Interviewer: The target is a phage tail protein from Planctomycetota: MSSFPTLSVNPDAVGFQQEAATDPTLRNGFENGKVQTRAKFTSVPQKWSFNYSQLSNTDKELIETFERTTVRYGADSFTWVNPVDNASYTVKFGKLVVYTLEDSQQHEWNVQIEIVEV

The starting binder is a nanobody: EVQLLESGGGLVQAGDSLRLSCAASGRTKRVAYMGWFRQAPGKEREFVAAIDWSGDNTYYADSVKGRFTISRDNAKNTVYLQMNSLKPEDTAIYYCAALNNLNPNAARTLEEYNYWGQGTQVTVSS

The two are predicted to dock like this:
């Protein structure tokens, strides 16, 4: 299993978000008389959203190559170390990574990422 | 790069108060924590206080707890250290530092900080 690439910087603090990937309190979809408290749920999968501002072209290309080639956009899962708790999670990209050029003279990028626990 | 500019140091008497400021500029969006460290002559640089990017979480060394208050003004990208009830043992060069690491355990750890100001002298006479 691949790991998210090591970059020269950690993600921005501003806008770093964690939330449940699905709402565990939804009551729709009762199955065969079972209530929503099913024994097979041991934890709720998490989703993280974050970005890198003013990212170098080198670091941007590391992310881009990883997304495109290593994990085939969202097909493959990978290991990601959450910088908040230093714990490893098995995740996949929850949506396509967005690359925005912020400074064409400096070739600096804003890279927006969403990953989902699998 | 993150640039840090300290101000507010000086010579005061024991029991006095002093407020240090640290203005951050440059690539500040990646800064997760800002902190103050100090170094007395002949001693190792030591942690004093830190504050996260939101201002919600603050950390203090035991030796300053209750006397020093760290705060921030996000509109100005500026962090303050209010130092009350100063003692001669508070005499040191005070350094502002910034950390690009979201882990709260790193916020107290000298070796994790990689952006530093030039320091400002605080001298407390008896």
């Amino acid at each position: 299993m691949s790991s998210f690439p090591t970059l020269s910087v950690n993600p921005d603090a501003v806008g770093f978000q964690q939330e449940a990937a699905t709402d565990p309190t939804l009551r729709n979809g009762f199955e065969n008389g079972k209530v929503q408290t099913r024994a097979k749920f041991t934890s709720v999968p998490q989703k993280w959203s974050f970005n890198y501002s003013q990212l170098s072209n080198t670091d941007k290309e590391l992310i881009e190559t990883f997304e495109r080639t290593t994990v085939r956009y969202g097909a493959d899962s990978f290991t990601w170390v959450n910088p908040v708790d230093n714990a490893s999670y098995t995740v996949k990209f929850g949506k396509l990574v967005v690359y925005t050029l912020e400074d064409s003279q400096q070739h600096e990028w804003n890279v927006q990422i969403e990953i989902v626990e699998v | 790069e993150v640039q840090l500019l300290e101000s507010g140091g000086g010579l005061v008497q024991a029991g006095d108060s002093l407020r240090l400021s640290c203005a951050a500029s440059g690539r500040t969006k990646r800064v997760a924590y800002m902190g103050w460290f100090r170094q007395a002559p002949g001693k190792e640089r030591e942690f004093v206080a830190a504050i996260d990017w939101s201002g919600d979480n603050t950390y203090y060394a035991d030796s300053v707890k209750g006397r020093f208050t760290i705060s921030r003004d996000n509109a100005k990208n500026t962090v303050y250290l209010q130092m009350n009830s100063l003692k001669p043992e508070d005499t040191a060069i005070y350094y502002c530092a910034a950390l690009n690491n979201l882990n709260p355990n790193a916020a107290r750890t000298l070796e994790e900080y990689n952006y530093w100001g030039q320091g400002t002298q605080v001298t407390v006479s008896s």

Where do they meet?

Designer: The structures and binding effects here are a model's predictions, presumably sensible but never measured. The site lies mostly on target loops, around Val9 to Phe16, Ser53 to Leu55, and Pro83 and Val84, with Asn86 and Glu108 on strands. The nanobody reaches it with its binding loops, CDR1, CDR2 and CDR3. Numbering is sequential along each chain, with no antibody scheme.

Interviewer: The first round combines Arg27Ile, Leu102Val and Asn103Asp. What happens?

Designer: In CDR1, Arg27 rests against target Gln54 and forms a salt bridge with Glu108. In CDR3, Leu102 nestles among target Ala13, Phe16, Pro83 and Val84, while Asn103 hydrogen-bonds to the backbone of Pro83 and Val84. The variant is predicted to bind far worse, with no reliable placement on the target. Losing the charge pair and shrinking the leucine could both matter, but their effects can't be separated.

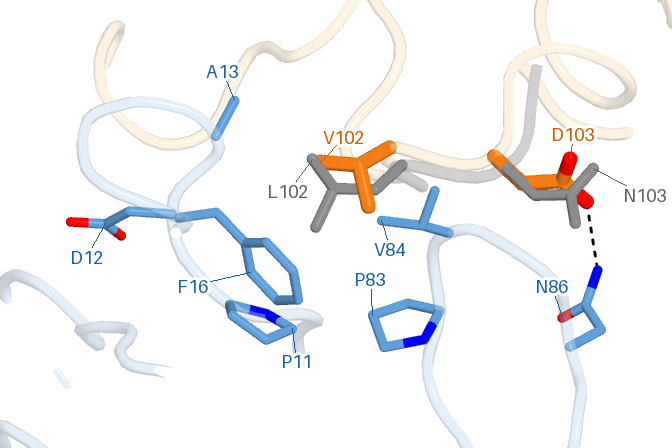
Leu102Val and Asn103Asp, with old side chains gray, new ones orange, and target residues including Phe16, Pro83 and Val84 blue. Dashes in these pictures mark polar contacts in a single prediction; the discussion ignores those that don't recur across predictions.

Interviewer: What about Ala32Asp, Asn100Ser and Pro104Asp?

Designer: Binder Ala32 and Pro104 only graze target Ala13 and Val84, respectively, while Asn100 lies against target Asn10 and hydrogen-bonds with it. The set is computed to be strongly unfavorable, so the starting design remains the parent sequence. No clear binding arrangement emerges. Serine may not reproduce asparagine's bonding, and the aspartates bring charge near nonpolar side chains.

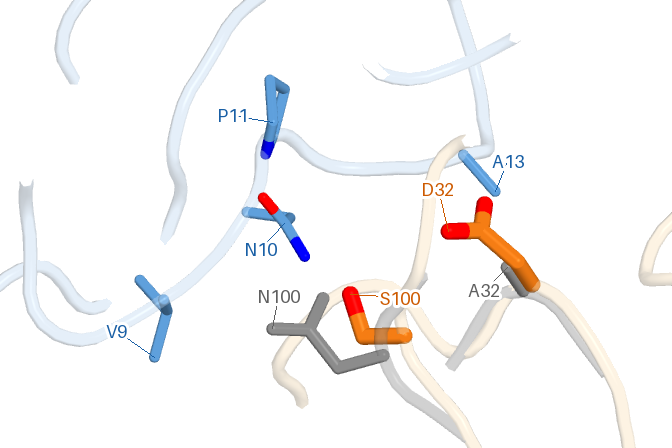
Asn100Ser and Ala32Asp, overlaid on the parent's pose near target Asn10 and Ala13.

Interviewer: And Arg27Lys with Trp53Phe?

Designer: Arg27 has its contacts with target Gln54 and Glu108, and Trp53 in CDR2 leans on target Ala13. This pair is expected to enhance affinity, and both edits enter the parent sequence. Lys27 keeps the packing and the salt bridge, while Phe53 reaches target Val14 as well as Ala13. The smaller ring may fit that nonpolar patch better, though either edit could be responsible.

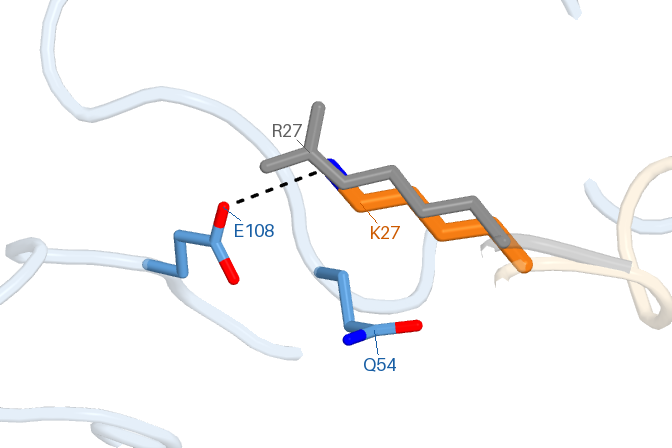
Arg27Lys beside target Gln54 and Glu108.

Interviewer: How do Asn100Thr and Leu102Arg fare?

Designer: Asn100 bonds with target Asn10, and Leu102 occupies the hydrophobic patch around target Phe16. Predicted binding is much worse, and the variant has no dependable pose. Arginine would put a long, charged group among nonpolar residues, and threonine may disturb the hydrogen bonds.

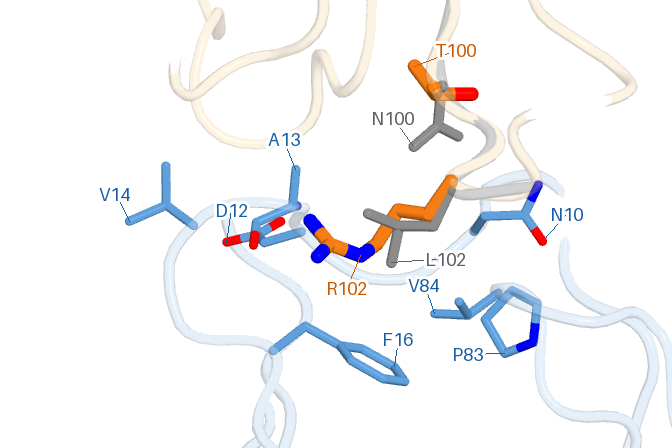
Leu102Arg and Asn100Thr, overlaid on the parent's pose near target Asn10, Phe16 and Val84.

Interviewer: What comes of Lys29His and Arg30His?

Designer: In CDR1, Lys29 makes a backbone-to-backbone hydrogen bond with target Ala13. Arg30 lies against target Val9 and bonds to the backbone of Ser53 and Gln54. The histidines are expected to reduce affinity sharply, and the complex becomes uncertain. Histidine is shorter than arginine and mostly neutral, so it probably can't span the same contacts, although the edit at 29 may contribute.

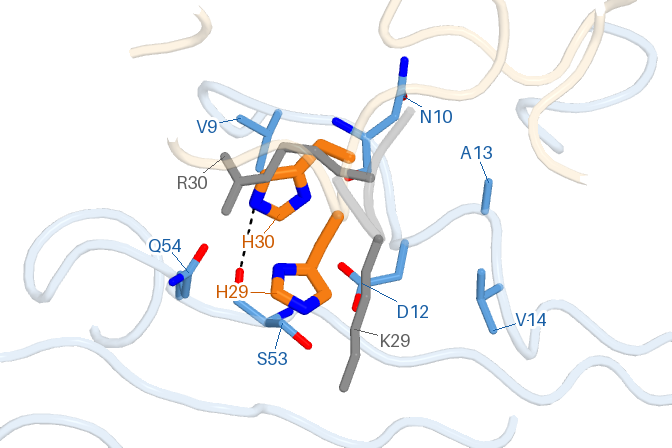
Arg30His and Lys29His with target Val9, Ala13, Ser53 and Gln54.

Interviewer: And Arg30Lys, Asn100Thr and Leu102Trp together?

Designer: Arg30 reaches the target backbone at Ser53 and Gln54, Asn100 holds target Asn10, and Leu102 sits in the hydrophobic patch. This round is computed to be highly unfavorable, with no trustworthy pose. Lysine keeps the charge but lacks arginine's broad hydrogen-bonding head, and tryptophan may be too bulky. Any of the edits could be at fault.

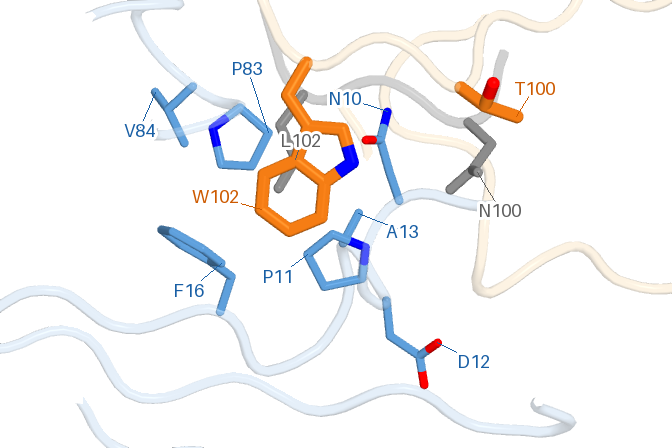
Leu102Trp and Asn100Thr near target Asn10, Phe16 and Pro83.

Interviewer: What do Asn103Gln and Pro104Gln do?

Designer: Asn103 bonds to the backbone of target Pro83 and Val84, and Pro104 brushes Val84. The variant is predicted to bind worse. Gln103 only skims target Pro83, Val84 and Asn86, and Gln104 finds no lasting contact. Binder Lys29 gains packing against target Asp12, but Asn100 loses its packing on Asn10 and its bond to that residue's backbone. That suggests a shift in CDR3.

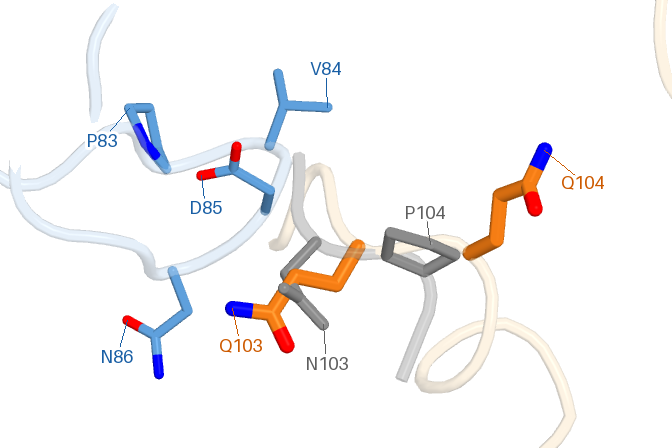
Asn103Gln and Pro104Gln beside target Pro83, Val84 and Asn86.

Interviewer: What about Ser54Thr on its own?

Designer: Binder Ser54, in CDR2, has no stable contact with the target. The edit is computed to be favorable and joins the parent sequence. Thr54 has no stable contact either, but binder Lys29 now packs against target Val14. The branched side chain might steady the neighboring loops, though its own contacts offer no explanation.

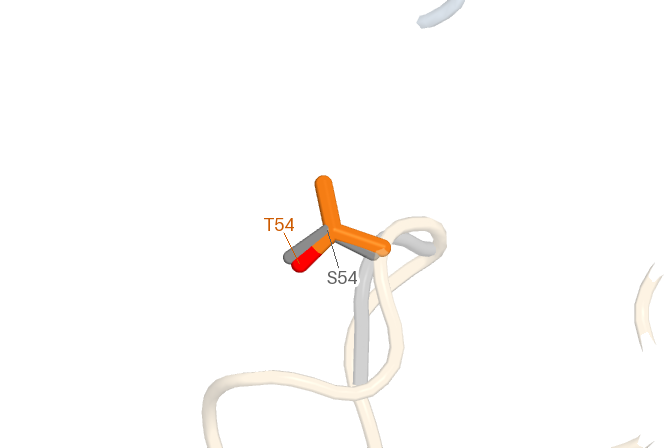
Ser54Thr, with no target residue close enough to draw.

Interviewer: Next come Val31Ile, Ala106Leu and Asn114Asp. How do they compare?

Designer: Val31 in CDR1 lightly touches target Ala13, while Ala106 and Asn114 in CDR3 make no consistent contact. This variant is predicted to bind better and becomes the parent sequence. Ile31 still just grazes Ala13, and the others gain no contact. Binder Asn103 even loses its hydrogen bond and packing with target Val84, so the contacts don't explain the gain.

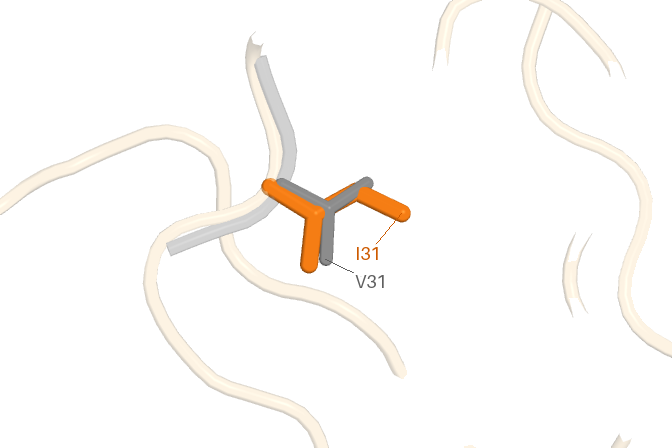
Val31Ile, with no target residue near enough to show.

Interviewer: What happens with Leu102Asp?

Designer: Leu102 sits among target Ala13, Phe16, Pro83 and Val84. This edit alone is expected to reduce affinity greatly, and it leaves no convincing pose. A carboxylate would give up water without finding a charged partner among those side chains, which likely accounts for the drop.

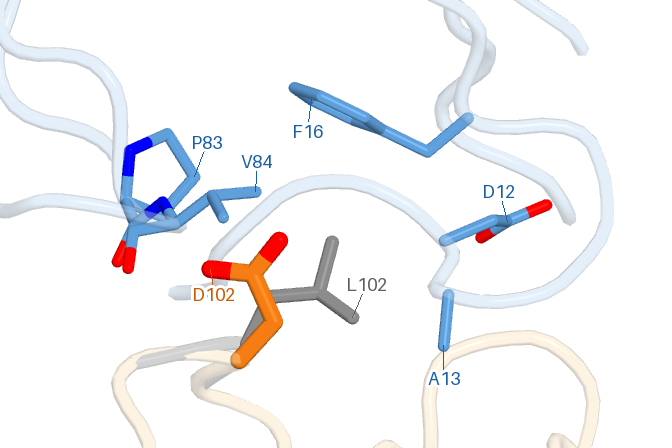
Leu102Asp, overlaid on the parent's pose among target Ala13, Phe16, Pro83 and Val84.

Interviewer: And Gly26Ala?

Designer: Gly26 in CDR1 makes only glancing contact with target Gln54. The edit is computed to be unfavorable. Ala26 has no persistent contact, and its neighbor Lys27 loses its hydrogen bond and packing with Gln54, along with the salt bridge to Glu108. Glycine allows backbone shapes that other residues resist, and may be what lets Lys27 face the target.

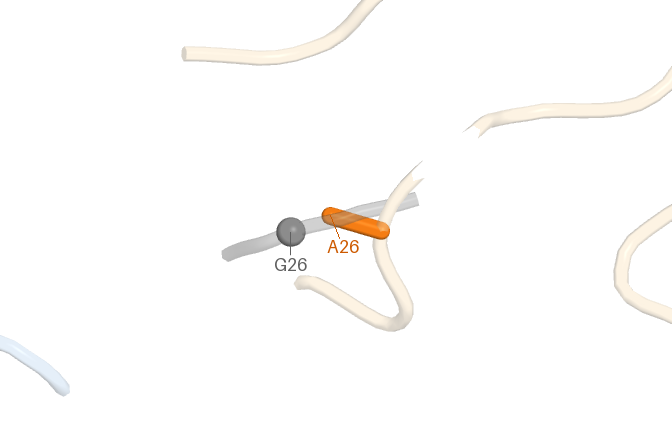
Gly26Ala, with no target residue within drawing range.

Interviewer: How about Asn100Leu with Asn101Gln?

Designer: Asn100 hydrogen-bonds with target Asn10, while binder Asn101 brushes Asn10 and Pro83. The pair is predicted to bind far worse. Both new residues merely graze Asn10. Binder Lys29 also loses its packing on target Val14, and Asn103 its backbone bond to Pro83. Leucine is about asparagine's size, but its side chain can't hydrogen-bond, which may loosen the loop.

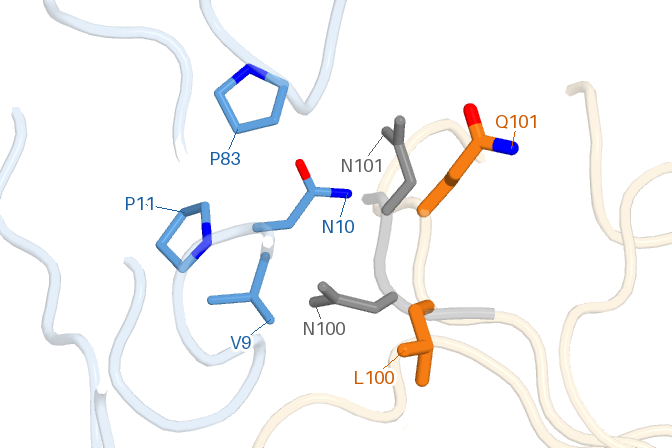
Asn100Leu and Asn101Gln near target Asn10 and Pro83.

Interviewer: What does Leu102Tyr do?

Designer: It replaces the leucine lying between target Ala13, Phe16, Pro83 and Val84. A large reduction in affinity is expected, and the binder can't be placed with confidence. Tyrosine's rigid ring and hydroxyl probably don't fit the space, suggesting that shape matters here as well as polarity.

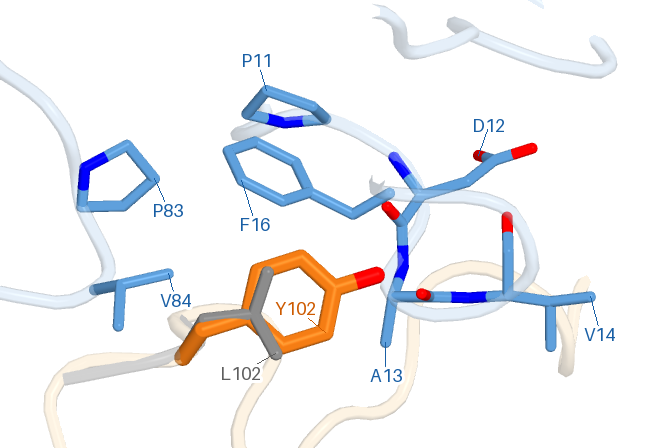
Leu102Tyr, overlaid on the parent's pose near target Ala13, Phe16 and Val84.

Interviewer: And Ala32Ser, Phe53Tyr and Leu102Phe?

Designer: Ala32 skims target Ala13, Phe53 covers Ala13 and Val14, and Leu102 fills its usual patch. The combination is computed to be very unfavorable, with no settled pose. A ring at 102 may again fit poorly, but the new hydroxyls at 32 and 53 could also cost something.

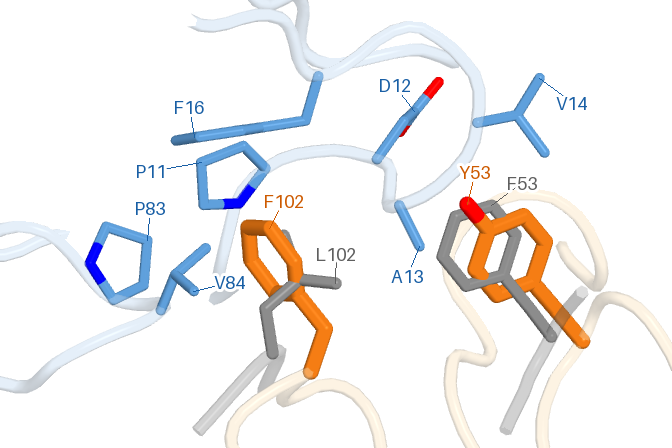
Leu102Phe and Phe53Tyr with target Ala13, Val14 and Phe16.

Interviewer: What about Gly26Asn?

Designer: Gly26 lightly touches target Gln54. With asparagine there, the nanobody is predicted to bind much worse, and no reliable contacts can be read. As with alanine, a side chain may interfere with the turn of CDR1.

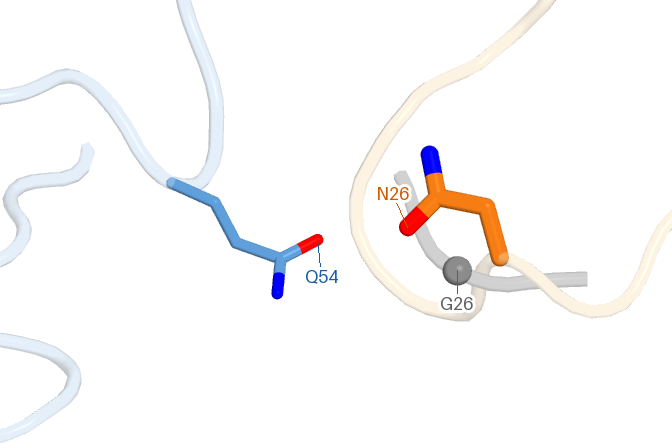
Gly26Asn, overlaid on the parent's pose beside target Gln54.

Interviewer: Which design comes out best overall?

Designer: The one carrying Arg27Lys, Val31Ile, Trp53Phe, Ser54Thr, Ala106Leu and Asn114Asp. It is predicted to bind far better than the start, with a confidently modelled interface. Its sequence is: EVQLLESGGGLVQAGDSLRLSCAASGKTKRIAYMGWFRQAPGKEREFVAAIDFTGDNTYYADSVKGRFTISRDNAKNTVYLQMNSLKPEDTAIYYCAALNNLNPNLARTLEEYDYWGQGTQVTVSS

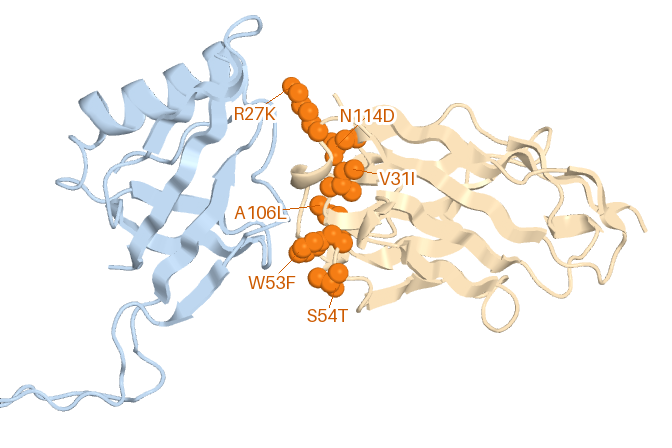
The whole final complex, with the target pale blue, the binder pale orange, and side chains that differ from the start as orange spheres.

Interviewer: So what does this target want from a binder?

Designer: The predictions favor leucine at binder position 102, against target Ala13, Phe16, Pro83 and Val84. Every replacement tried comes with far worse predicted binding, though only aspartate and tyrosine appear alone. Phenylalanine at 53 suits the neighboring nonpolar surface of target Ala13 and Val14.

Around that packing, they favor polar contacts, often to the target's backbone. These include Asn100 with target Asn10, Arg30 with target Ser53 and Gln54, and a positive side chain at 27 facing target Glu108. Binder Lys29 pairs its backbone with target Ala13 and Val14, and Asn103 does so with Pro83. These preferences, like that at 53, rest on combined edits and are less certain.

The predictions argue against charge or rings at 102, against giving up the hydrogen-bonding side chains at 30 and 100, and against replacing Gly26, which seems to matter for loop shape despite hardly touching the target.